The target is the cation efflux system protein CusF from Enterobacterales.

Target sequence: MKKALQVAMFSLFTVIGFNAQANEHHHETMSEAQPQVISATGVVKGVDLESKKITIHHDPIAAVNWPEMTMRFTITPQTKMSEIKTGDKVAFNFVQQGNLSLLQDIKVSQ

Starting nanobody, numbered sequentially along the chain: QVQLVESGGGLVQAGGSLRLSCAASGSIAGAPMLGWYRQAPGKQRELVAAIFGDDPPNYADSVKGRFTLSRDNAKNTVYLQMNSLKPEDTAVYYCNVSFSRSYWGQGTQVTVSS

All structures and binding outcomes described here are computational predictions, and none has been measured.

The first step is G53F, in the binder's CDR2, where the glycine only grazes target N99. Computed binding falls sharply from the starting design, which serves as the reference. The variant has no reliable pose, so its contacts are unknown, but there may be too little room here for a phenyl ring.

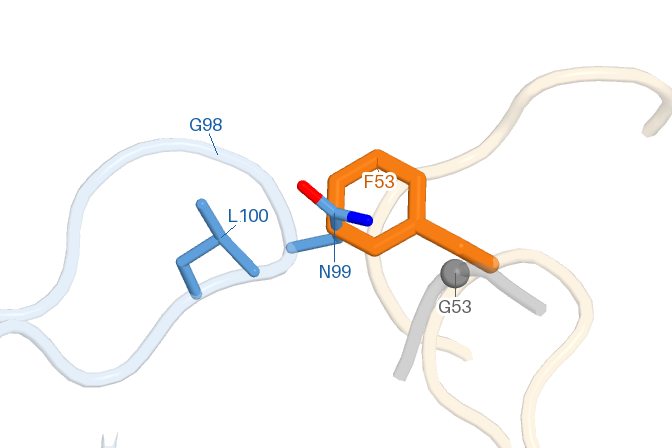
G53F overlaid on the earlier pose, with the old residue in gray, the new one in orange and target G98, N99 and L100 in blue. Each close-up shows one of several predicted models, with close polar atoms joined by dashes; the description keeps to bonds found in a majority of the models.

G53Y replaces the same glycine beside target N99 with an aromatic ring bearing a hydroxyl. This variant is predicted to bind far worse, again without a dependable pose. A polar tip apparently does not make up for the added bulk or the lost backbone freedom.

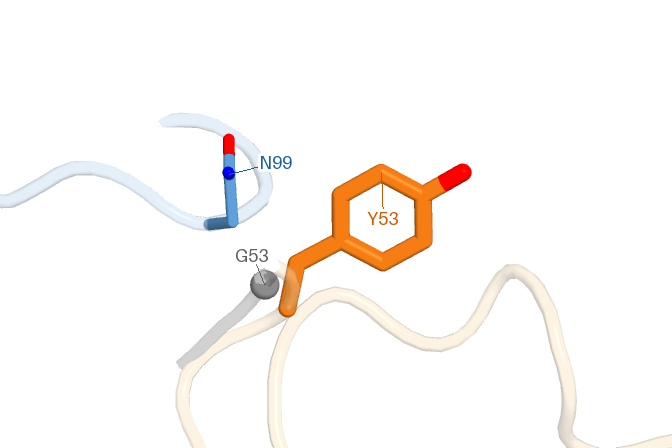
G53Y overlaid on the earlier pose, near target N99.

Binder D55, also in CDR2, forms a salt bridge with target R72, and D55K reverses its charge. The mutation is computed to be strongly unfavorable. No clear binding arrangement emerges, though repulsion between lysine and arginine is a plausible cause.

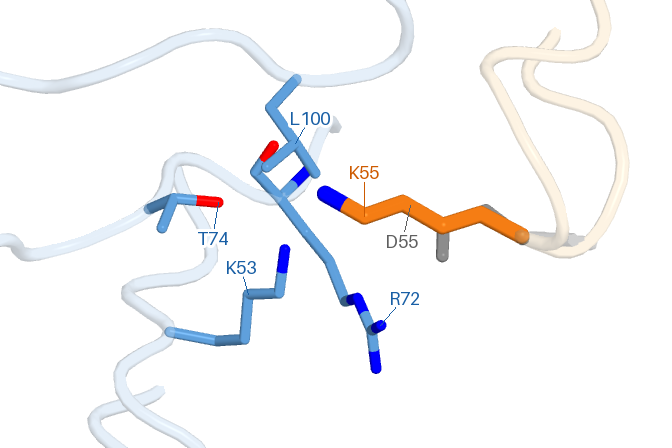
D55K overlaid on the earlier pose, with target K53, R72, T74 and L100.

F52I changes the CDR2 phenylalanine that rests against target W66 and M71. Computed binding goes down, and the placement of the binder becomes uncertain. Isoleucine is still hydrophobic, but it probably cannot reproduce the broad face that a ring offers to tryptophan and methionine.

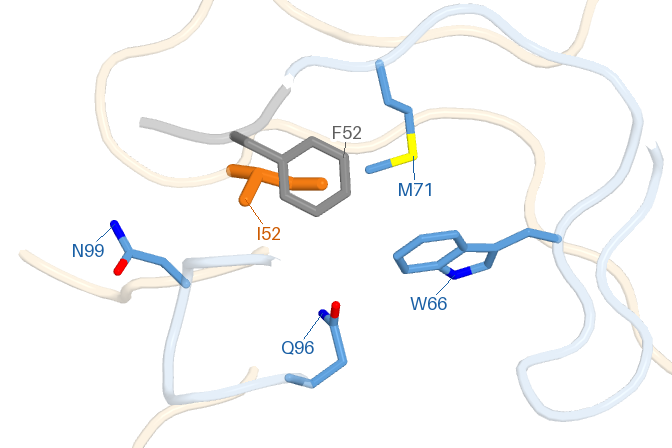
F52I with target W66, M71, Q96 and N99.

With G53I, the glycine that brushes target N99 becomes a branched aliphatic residue. Predicted binding is much poorer, and no trustworthy pose is found. The difficulty thus extends beyond rings, suggesting that the loop needs either the small size of glycine or the backbone angles it allows.

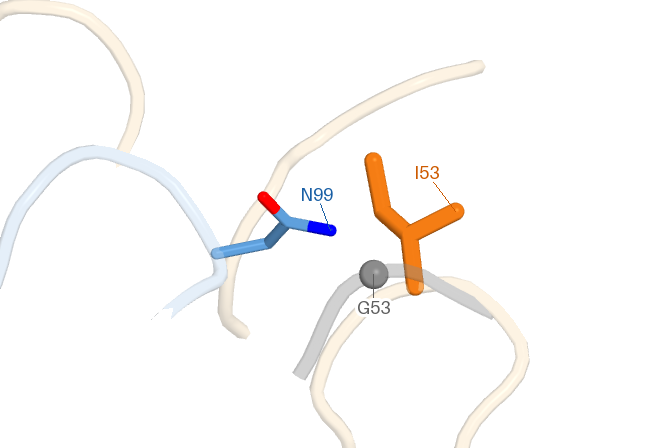
G53I overlaid on the earlier pose, near target N99.

D55Q puts a neutral amide in place of the binder's aspartate, the salt-bridge partner of target R72. The variant is predicted to bind better and becomes the reference. Q55 hydrogen bonds to R72, while binder F52 gains contact with target N99 and framework A60 leaves target P67. A neutral acceptor seems able to satisfy the arginine, although the gain could also come from the repacking.

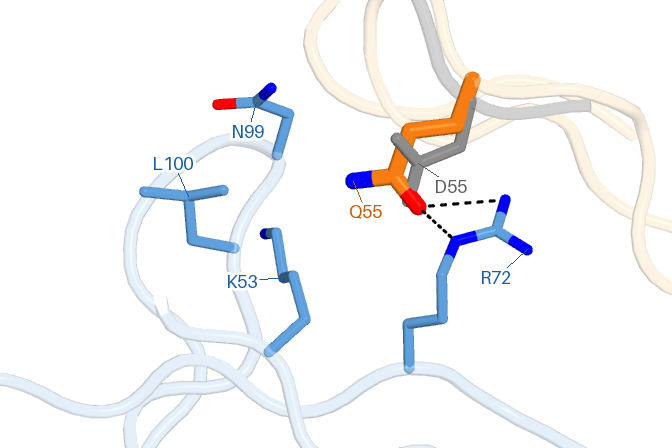
D55Q with target K53, R72, N99 and L100.

Next, F52Y adds a hydroxyl to the binder ring that now lies against target W66, M71 and N99. Computed binding drops steeply. The model gives no firm pose, but the hydroxyl may crowd a snug site or be buried without a hydrogen-bond partner.

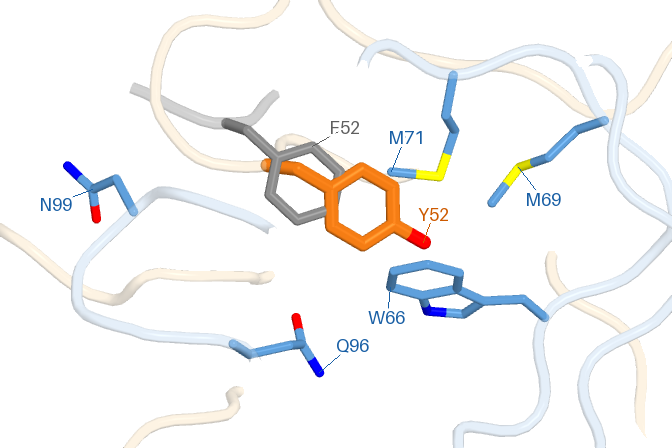
F52Y with target W66, M69, M71, Q96 and N99.

F52Y+Y59F pairs that mutation, at the ring touching target W66, M71 and N99, with removal of the hydroxyl from CDR2 Y59, which lightly touches target M69. The pair is computed to be highly unfavorable and has no settled pose. F52Y alone already causes a large loss, so this step shows only that Y59F does not rescue it.

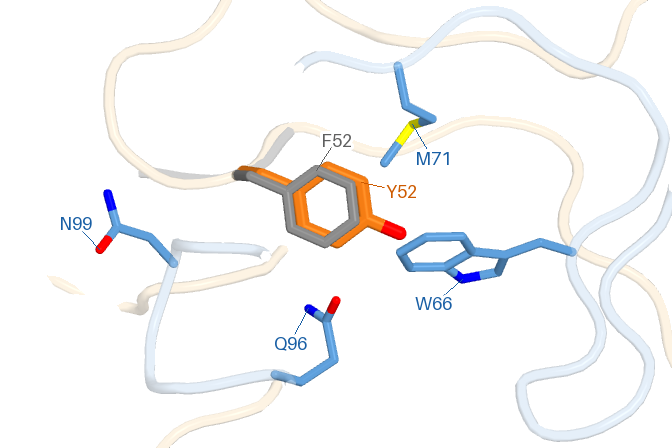
F52Y from the double mutant, overlaid on the earlier pose, with target W66, M71, Q96 and N99.

Q55M exchanges the binder amide that hydrogen bonds to target R72 for a thioether of similar length. The design is predicted to bind much worse, with no convincing pose. Taken with the lysine result, this suggests that position 55 needs an oxygen able to accept a hydrogen bond from the arginine.

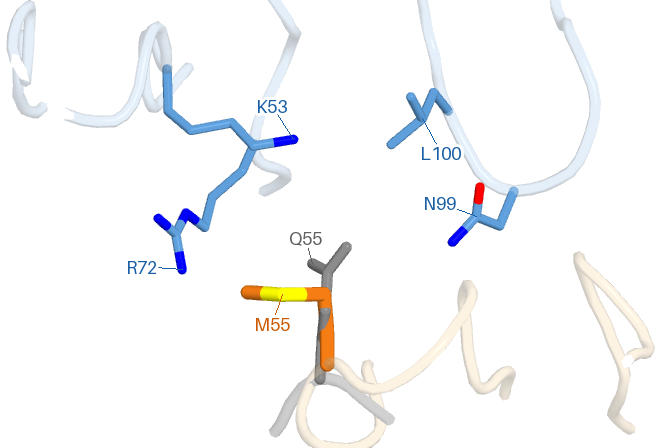
Q55M with target K53, R72, N99 and L100.

Y59G removes the whole side chain of the binder tyrosine that skims target M69. Computed binding goes down by a large margin. G59 still skims M69, but the pose shifts: binder N58 loses its packing on target M71, and A60 returns to target P67. The tyrosine may support the binder's own structure next to N58, a role that its slight target contact would not reveal.

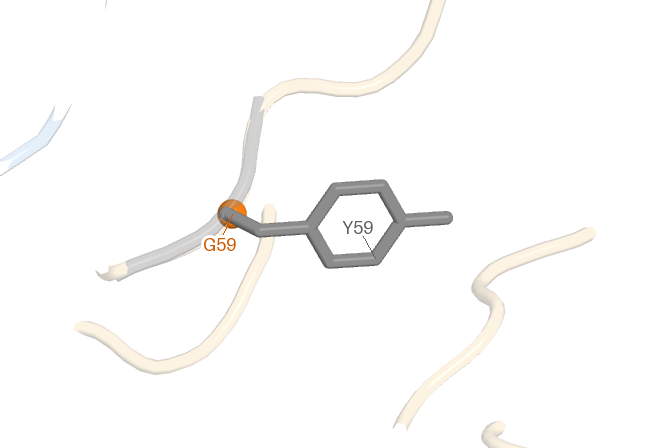
Y59G, with the old binder overlaid on the new pose and no target residue near enough to draw.

F52M offers a flexible hydrophobic chain in place of the binder ring that contacts target W66, M71 and N99. The prediction is for far weaker binding. M52 keeps W66 and M71, but the pose moves, separating binder P32 from target N99 and binder N58 from target M71. Q55 now bonds to the backbone of R72 instead of its side chain.

Binder D54 gains a salt bridge with target K53 and A60 regains target P67, yet these do not compensate. The rigid ring probably helps hold the surrounding contacts in register.

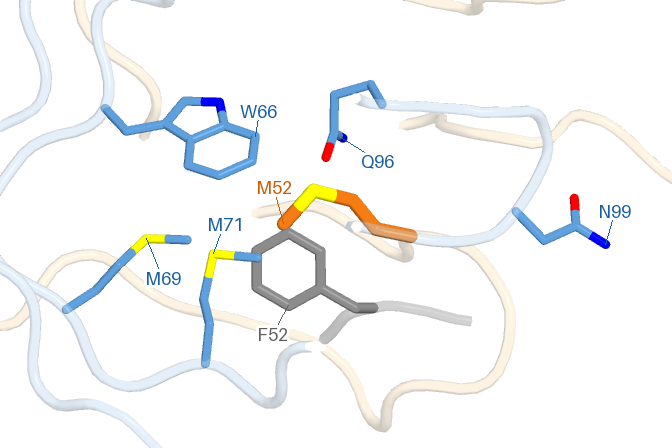
F52M with target W66, M69, M71, Q96 and N99.

P32N lies in CDR1, where the proline sits against the target loop residues G98 and N99. Computed binding goes up markedly, and this design, which retains Q55, becomes the reference. N32 touches the same residues, and binder F52 loses its contact with N99. The contacts do not explain so large a gain. Asparagine may suit this polar loop better, or removing proline may let CDR1 settle more comfortably.

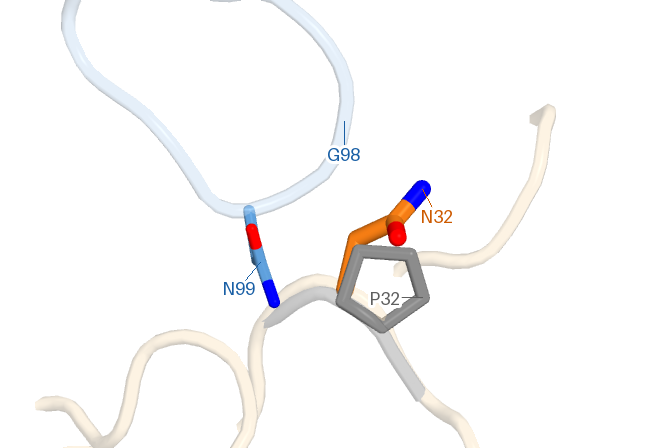
P32N, with the old binder overlaid on the new pose, beside target G98 and N99.

R101K swaps one positive side chain for another in CDR3, where the arginine has no consistent contact with the target. Predicted binding is essentially unchanged, so the reference keeps R101. Lysine finds no lasting partner either, as might be expected for a conservative mutation outside the main interface.

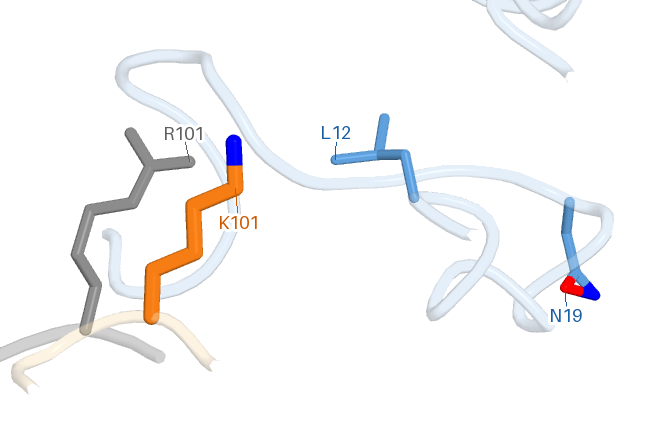
R101K with target L12 and N19.

F52V shortens the binder side chain that, in the current reference, leans on target W66 and M71. The mutation is computed to be very unfavorable. V52 touches W66, M69 and M71, but in a different pose. The binder may have to reorient to bring so short a residue to the surface, and reaching another target residue does not amount to a better fit.

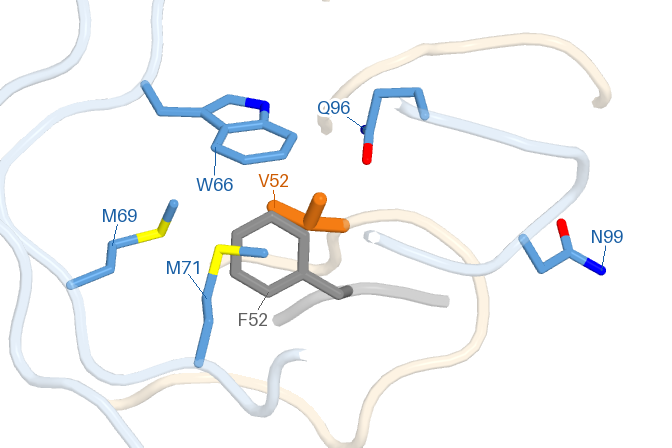
F52V with target W66, M69, M71, Q96 and N99.

F52L tries leucine against the same target pair, W66 and M71. This design is predicted to bind far worse. L52 contacts M71 and N99 but loses W66. Together with the other substitutions here, this points to a need for the flat, nonpolar shape of phenylalanine, beyond hydrophobicity alone.

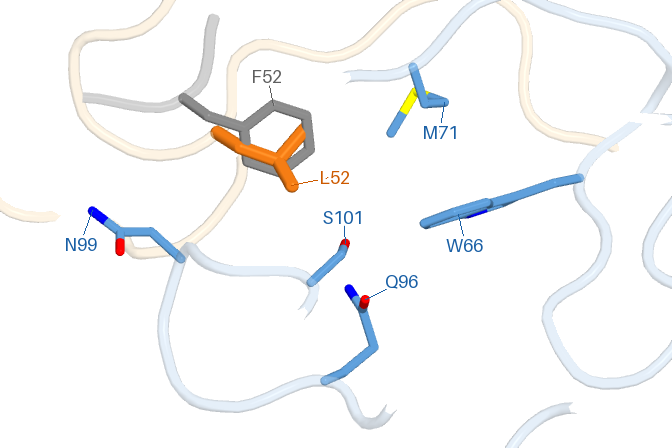
F52L with target W66, M71, Q96, N99 and S101.

Q55D+P56T changes adjacent CDR2 residues. In the current reference, Q55 makes only glancing contact with target K53, R72, N99 and L100, and P56 just reaches R72. Computed binding goes up, and the double mutant becomes the reference.

D55 restores the salt bridge with R72, while T56 has no persistent target contact. Replacing proline might help the loop present the aspartate, but neither mutation is tested alone in this design, so the credit cannot be divided. Since D55Q was favorable earlier, the preferred residue at 55 may depend on its surroundings.

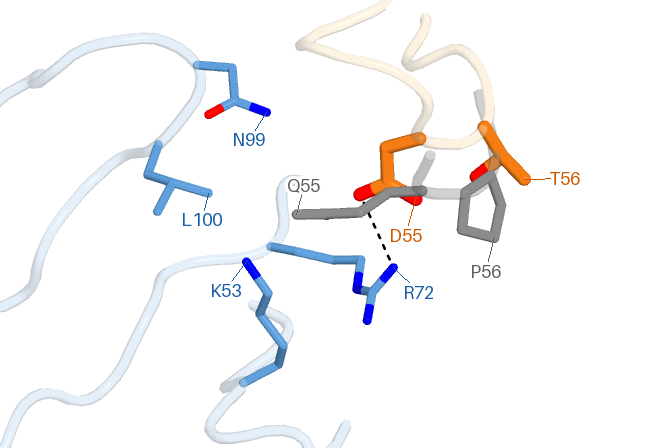
Q55D+P56T with target K53, R72, N99 and L100.

G53A adds just a methyl group to the binder glycine at the edge of target N99. Computed binding declines sharply, and no reliable pose remains. That even alanine has this effect suggests a very tight space or a backbone conformation that only glycine adopts easily.

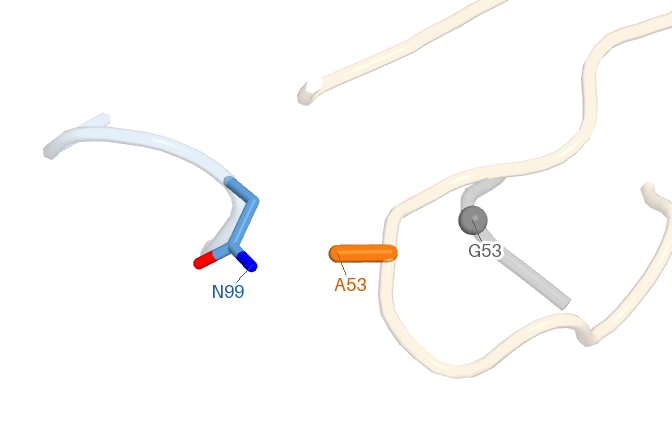
G53A overlaid on the earlier pose, near target N99.

R101K is then tried in the updated reference, where the CDR3 arginine still lacks a stable target contact. Computed binding stays about level, and the mutation is not carried forward. K101 also makes no steady contact, consistent with this side chain contributing little to the interface.

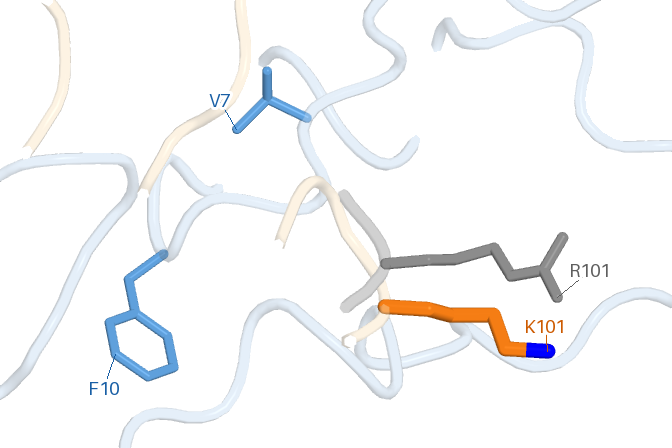
R101K with target V7 and F10.

The best design overall is the one produced by the Q55D+P56T step. With position 55 back to aspartate, it differs from the start by P32N+P56T. It is predicted to bind far better than the starting nanobody, and its interface is modelled with confidence.

Final sequence: QVQLVESGGGLVQAGGSLRLSCAASGSIAGANMLGWYRQAPGKQRELVAAIFGDDTPNYADSVKGRFTLSRDNAKNTVYLQMNSLKPEDTAVYYCNVSFSRSYWGQGTQVTVSS

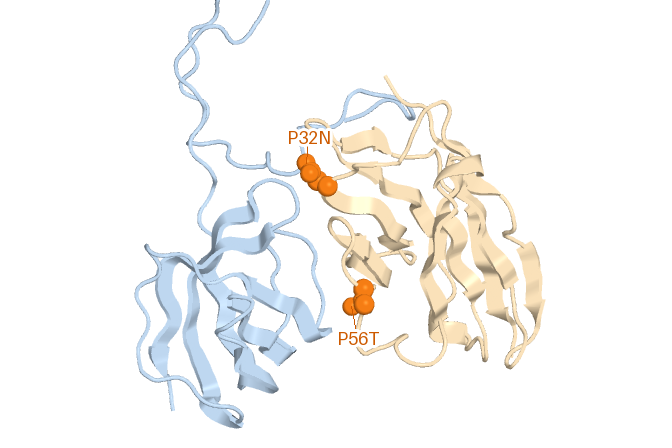
The final complex, with the target in pale blue, the binder in pale orange and side chains that differ from the start as orange spheres.

For this face of CusF, the predictions favor a binder that covers the hydrophobic patch of W66, M69 and M71 and meets the polar residues around it. Binder position 52 calls for phenylalanine against W66 and M71, and position 53 for glycine. Position 55 should offer target R72 an oxygen acceptor, either glutamine or aspartate, with aspartate beside T56 in the best design. At position 32, asparagine is strongly preferred to proline against the target's G98 and N99 loop.

Other contacts in the model come from binder residues that were never mutated, so their ideal side chains are unknown. Framework L47 packs against target W66 and M69 and makes a backbone hydrogen bond with N65, while binder N58 rests on target M71. Framework D61 hydrogen bonds to target H57 and pairs its backbone with that of target E68, lying against that residue despite their like charges.

The predictions argue against aliphatic residues or tyrosine at 52, added bulk at 53, a positive or hydrophobic side chain at 55, and stripping Y59 down to glycine. They make no distinction between arginine and lysine at 101.